A nanobody against a Nif11 domain/cupin domain protein

The nanobody covers a patch of the Nif11 domain/cupin domain protein where beta strands meet their neighbouring loops. The surface mixes exposed aromatic and aliphatic side chains with acidic ones.

Target sequence: MTANFFTDFPTDAQNGASETFETVVAQPNVRIERIISTGQSSPPNFWYCQAQSEWVMVVQGCAGLQFDEQDDVLILRTGDFVNIPAQRKHRVAWTDSSGPTIWLAVHYGNIEKKGVF

Starting nanobody: QVQLQESGGGLVQAGGSLRLSCTTSGFTSDRVVLSWFRQAPGEEREFVGAIMRLGGSTYYADSVKGRFTISRDNAKNTFYLQMNSLKTEDTAVYYCAALETTRFPKVDPSAYNYWGQGTQVTVSS

Every structure and outcome here comes from computation, with no measurement behind it. Residues are numbered sequentially along each chain, not by an antibody scheme.

At the start, CDR1 faces target Arg31 and Glu33, CDR2 lies against target Phe46 and Tyr48, and CDR3 spans target Glu19, Phe21 and Pro43. Each step is compared with the baseline, the best design so far.

Step 1. Binder Arg103 to Phe ranks far worse, and the nanobody can no longer be placed confidently. The arginine forms a salt bridge with target Glu19 while lying against Phe21, Ile35, Tyr48 and Val92. A ring could suit those neighbours, but probably cannot replace the long, flexible, charged side chain.

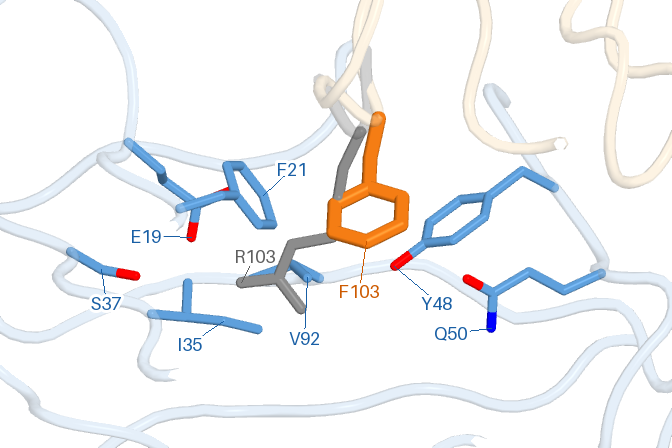
Binder Arg103 to Phe is overlaid on the earlier pose, with the old side chain gray, the new one orange, and target residues including Glu19, Phe21 and Tyr48 blue. Only one of the repeated predictions is pictured each time, with dashes for its possible hydrogen bonds; the text counts only contacts that most of the models share.

Step 2. Binder Gly56 to Ala, Ser57 to Thr and Arg103 to Tyr together rank far worse, with no reliable pose. Gly56 has no steady contact, while Ser57 touches target Phe46 and hydrogen-bonds to the Trp47 backbone. Given step 1, losing the arginine may be explanation enough.

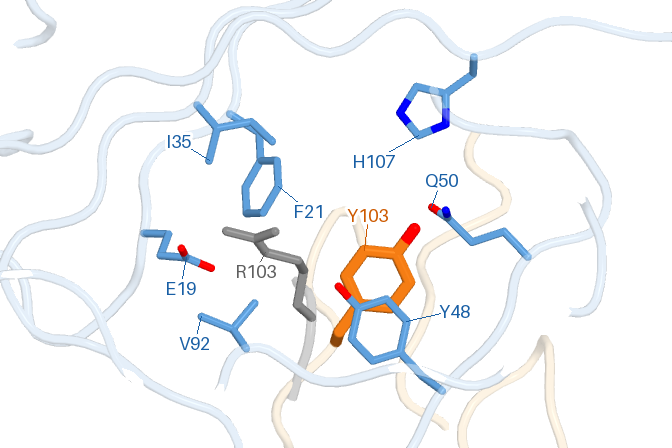
Binder Arg103 to Tyr is overlaid on the earlier pose beside target Glu19, Phe21 and Tyr48.

Step 3. Binder Thr102 to His with Phe104 to Gln ranks better and becomes the baseline. His102 rests on target Phe21, which threonine only grazes. Gln104 trades broad packing for a hydrogen bond to target Glu19 and contact with Ser41. Binder Asp30 loses its salt bridge to target Arg31 as CDR1 picks up target Gln50 and Ala51. Neither mutation can be credited alone.

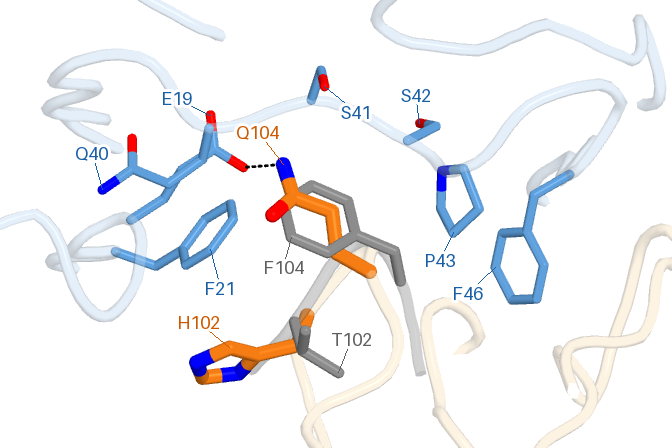
Binder Thr102 to His and Phe104 to Gln appear with target Glu19, Phe21 and Ser41.

Step 4. Binder Arg31 to Tyr with Arg53 to Tyr ranks far worse and leaves the pose uncertain. Binder Arg53 has no steady partner, but binder Arg31 pairs with target Glu33, hydrogen-bonds to Gln50 and lies against Phe21 and Tyr48, so it is the likelier loss.

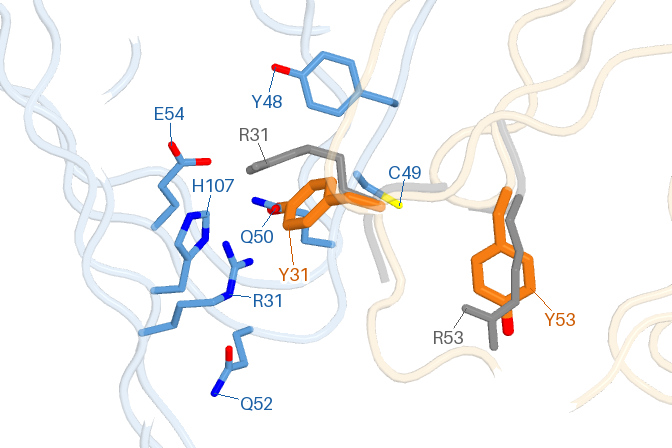
Binder Arg31 to Tyr and Arg53 to Tyr are overlaid on the earlier pose near target Arg31, Tyr48 and Gln50.

Step 5. Binder Ser29 to Asp, Leu54 to Ile and Gln104 to Phe rank better, and all three carry forward. The restored ring spreads over target Glu19, Gln40 through Pro43, Phe46 and Val92. Binder Ile54 keeps target Gln50 but loses Cys49, and binder Asp29 makes no steady contact. The wider packing plausibly outweighs CDR1's lost hydrogen bonds to target Gln50 and Ala51, though the effects are not separated.

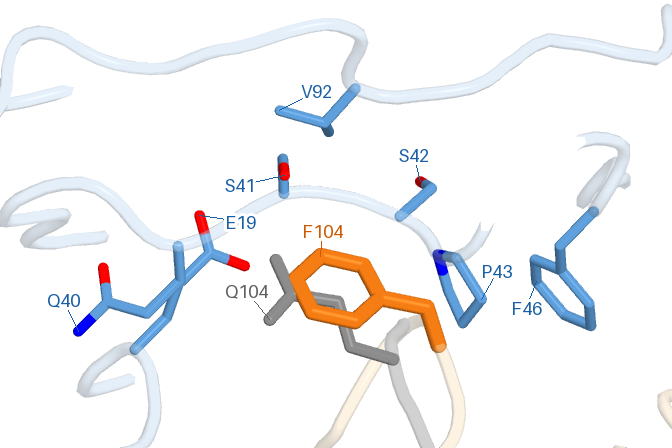
Binder Gln104 to Phe is shown with target Glu19, Pro43, Phe46 and Val92.

Step 6. Binder Met52 to Leu ranks worse. Both side chains meet target Phe46 and Tyr48, but binder Arg103 loses touch with target Ile35. Branched leucine may fit these rings less well than flexible methionine.

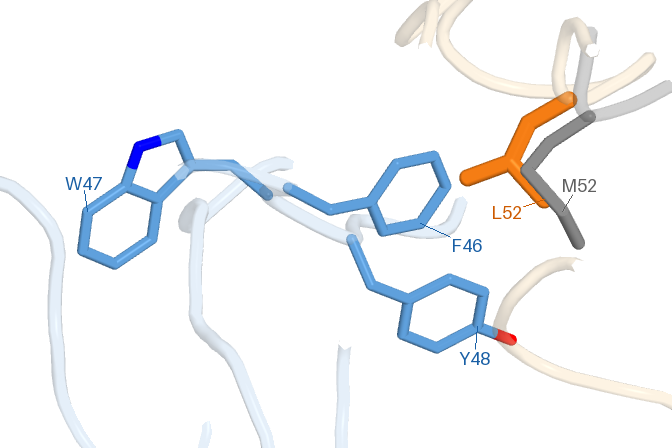
Binder Met52 to Leu is shown with target Phe46, Trp47 and Tyr48.

Step 7. Binder Ile54 to Leu ranks about the same, so isoleucine stays. Leucine reaches target Cys49 as well as Gln50, while gains elsewhere come with lost CDR3 contacts to target Ser18 and Val92. This position probably contributes little to the gain in step 5.

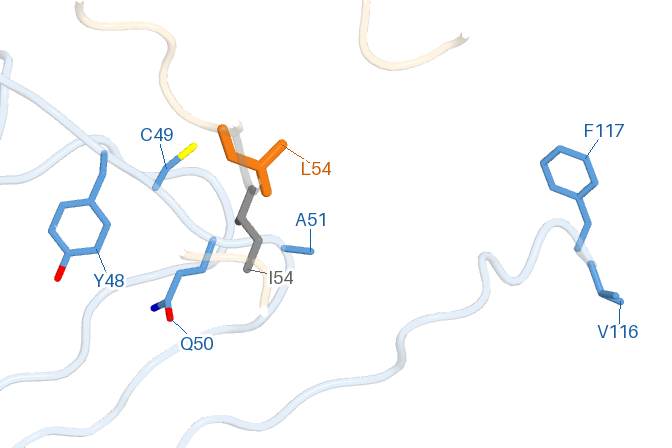
Binder Ile54 to Leu appears beside target Cys49 and Gln50.

Step 8. Binder Arg31 to Tyr, now alone, ranks far worse and yields no dependable pose. The arginine's salt bridge to target Glu33 appears to matter more than any repulsion from nearby target Arg31.

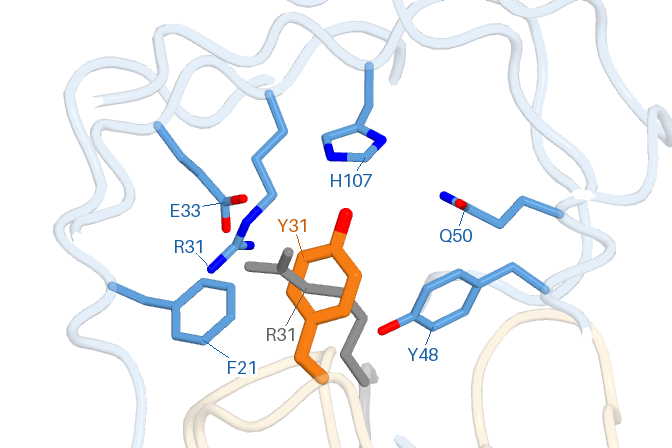
Binder Arg31 to Tyr is shown with target Phe21, Arg31 and Glu33.

Step 9. Binder Ile54 to Ser ranks better and is kept. Serine retains the contact with target Gln50 and adds a hydrogen bond to the Cys49 backbone. New backbone hydrogen bonds also join binder Gly55 to target Cys49, and binder Phe27 to target Phe117. A small polar residue seems to let CDR2 settle against the target's exposed main chain.

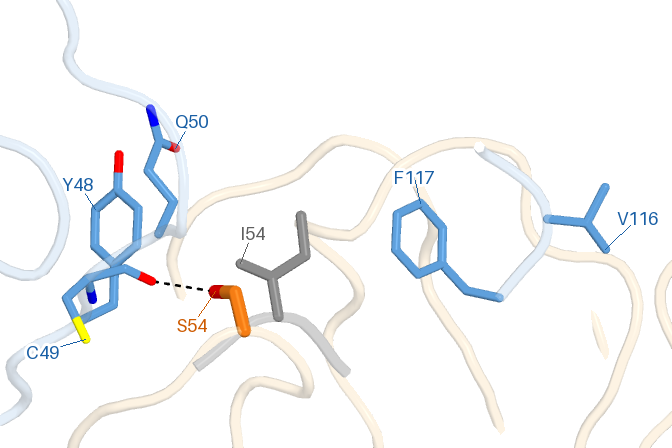
Binder Ile54 to Ser appears with target Cys49, Gln50 and Phe117.

Step 10. Binder Met52 to Leu with Lys106 to Pro leaves the ranking essentially unchanged, and neither is kept. Leu52 still meets target Phe46 and Tyr48. Proline exchanges a hydrogen bond to the target's Ala17 backbone for contact with Ser18, and binder His102 gains hydrogen bonds to target Ser18 and Glu19. These CDR3 changes may offset a cost from leucine.

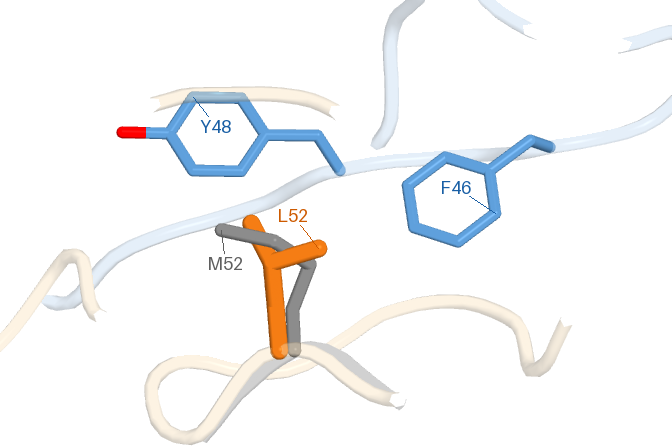
Binder Met52 to Leu appears beside target Phe46 and Tyr48.

Step 11. Binder Thr101 to Leu ranks worse. Either residue touches target Phe21, but with leucine present, binder His102 leaves that ring for target Ser18. The larger side chain may crowd its neighbour.

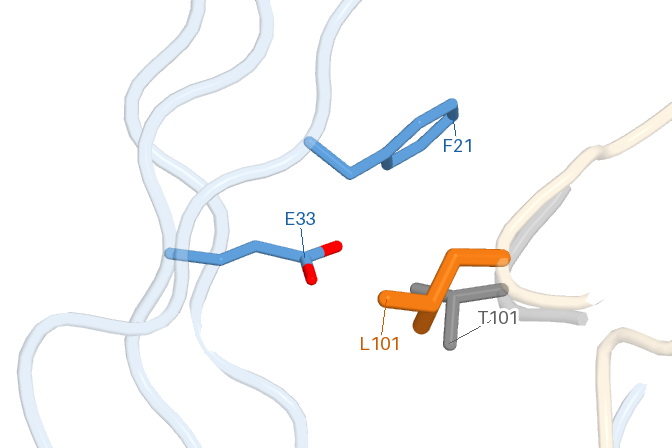
Binder Thr101 to Leu is shown with target Phe21 and Glu33.

Step 12. Binder Gly55 to Ser ranks better and joins the baseline. In place of glycine's backbone bond to target Cys49, serine hydrogen-bonds to the target's Trp47 backbone and sits against Trp47 and Lys89. Binder Arg31 also shifts from target His107 to Phe21 and Tyr48. Again, a small hydroxyl side chain appears to suit this loop edge.

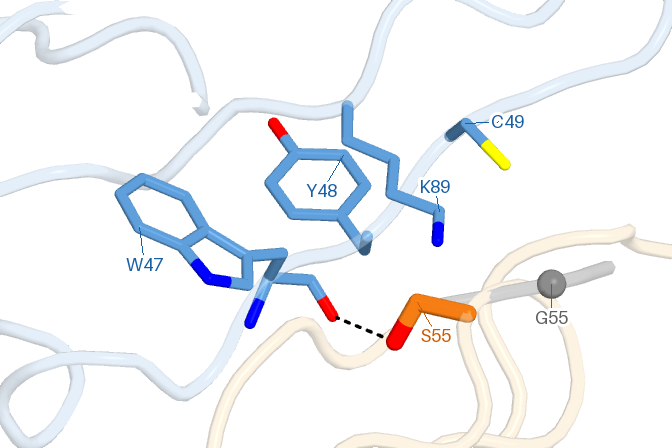
Binder Gly55 to Ser is shown with target Trp47, Cys49 and Lys89.

Step 13. Binder Met52 to Leu, made on this newer baseline, ranks far worse. Contact with target Phe46 and Tyr48 persists, but binder Gly26 loses its backbone bond to target Phe117, and binder Arg31 comes off target Phe21 and Gln50. The cost may lie in how the whole nanobody is seated, since the local contacts do not explain it.

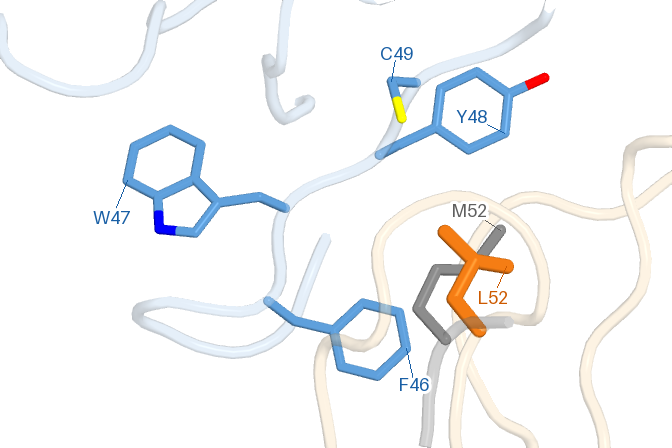
Binder Met52 to Leu appears with target Phe46 through Cys49.

Step 14. Binder Phe27 to Tyr ranks about level with the baseline and is not kept. Both rings lie against target Phe117, though tyrosine lacks the backbone hydrogen bond. The added hydroxyl brings no evident benefit.

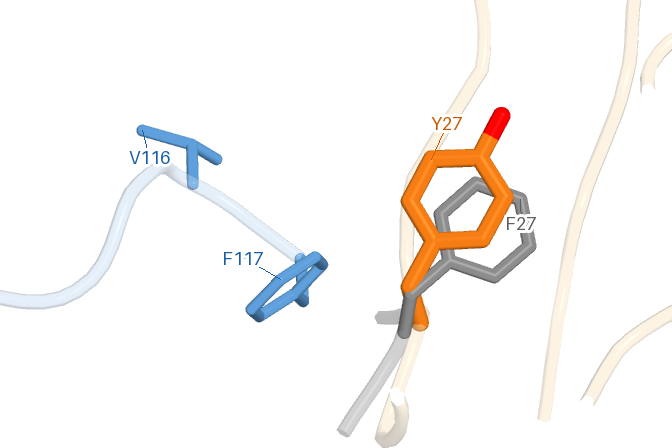
Binder Phe27 to Tyr is shown beside target Val116 and Phe117.

Step 15. Binder Asp29 to Ser, Met52 to Leu and Ser54 to Ile rank far worse, with no trustworthy placement. The set removes the serine that bonds to target Cys49 and includes a leucine already unfavorable alone. Each residue has appeared in a design that holds a pose, so the costs may accumulate.

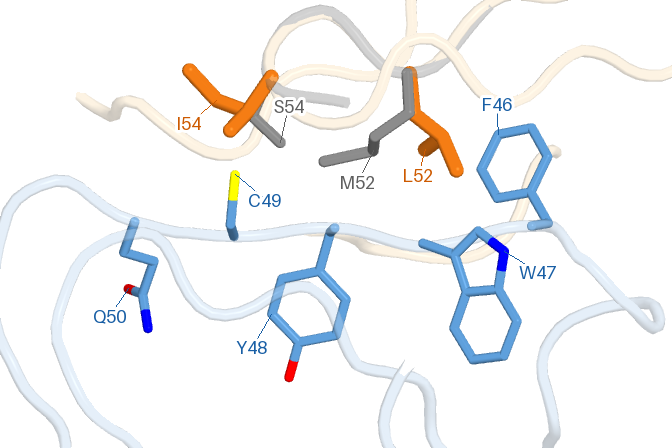
Binder Met52 to Leu and Ser54 to Ile are overlaid on the earlier pose along target Phe46 through Gln50.

Step 16. Binder Asp29 to Leu ranks far worse. Aspartate only brushes target Arg31 and Phe117, whereas leucine lies against that arginine. Binder Gly26 loses its bond to target Phe117, and binder Thr101 leaves target Phe21. A negative charge near the target's arginine may help even without close contact.

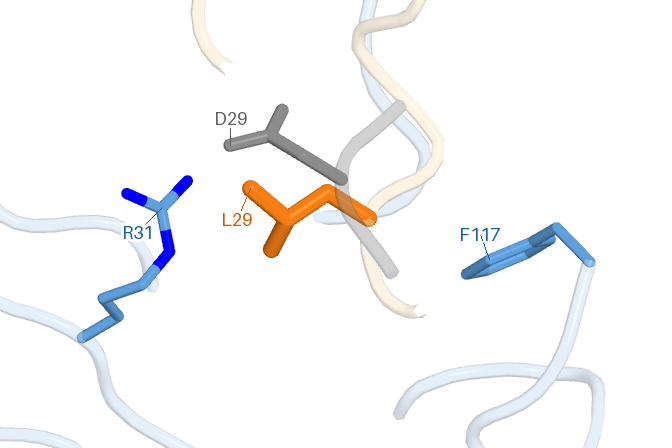
Binder Asp29 to Leu appears with target Arg31 and Phe117.

Step 17. Binder His102 to Arg with Pro105 to Ala ranks worse. Arg102 reaches target Phe21, where histidine now only skims Ser18. Alanine gives up most of proline's contact with target Pro43 and Phe46. Lost packing and loop stiffness could be responsible, but neither mutation is tested alone.

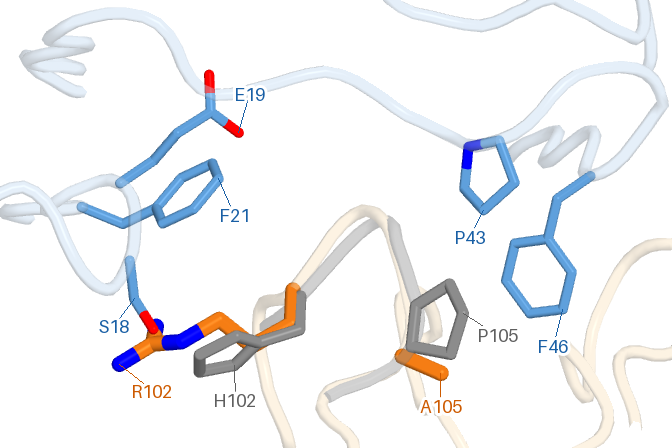
Binder His102 to Arg and Pro105 to Ala are shown with target Phe21, Pro43 and Phe46.

Step 18. Binder Asp29 to Gln, Ala50 to Trp and Ile51 to Tyr rank far worse, and no convincing pose emerges. Binder Ala50 and Ile51 hardly reach target Phe46. Large rings there might distort CDR2, although the lost charge at position 29 is another candidate.

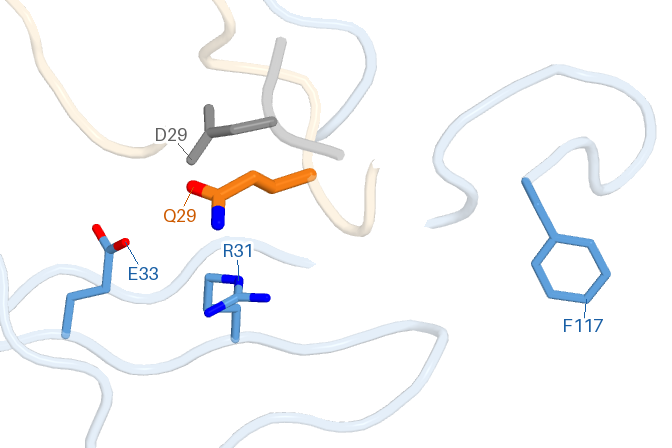
Binder Asp29 to Gln appears with target Arg31, Glu33 and Phe117.

The best design is the one from step 12, which ranks far better than the start and has a confidently predicted interface. Its net mutations are Ser29 to Asp, Leu54 to Ser, Gly55 to Ser and Thr102 to His.

Final nanobody: QVQLQESGGGLVQAGGSLRLSCTTSGFTDDRVVLSWFRQAPGEEREFVGAIMRSSGSTYYADSVKGRFTISRDNAKNTFYLQMNSLKTEDTAVYYCAALETHRFPKVDPSAYNYWGQGTQVTVSS

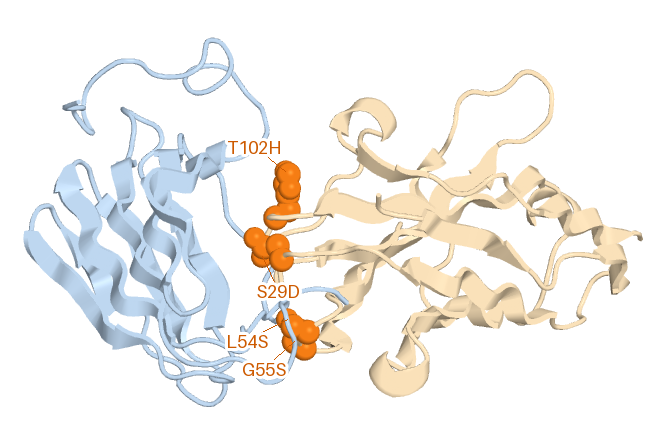
The final complex shows the target in pale blue and the binder in pale orange, with side chains that differ from the start as orange spheres.

The predictions favor arginines at binder positions 31 and 103, which pair with target Glu33 and Glu19 respectively and lie against Phe21 and Tyr48. In CDR2 they favor flexible Met52 against target Phe46 and Tyr48, and serines at 54 and 55 that hydrogen-bond to the target's loop backbone. Binder position 29 does better with aspartate than leucine, and 101 with threonine than leucine. Binder His102, Phe104 and Pro105 are supported only by combined mutations, while position 27 accepts either phenylalanine or tyrosine against target Phe117. The changes to avoid are aromatic replacements for the two arginines and leucine at 29, 52 or 101, with large rings at 50 and 51 also suspect.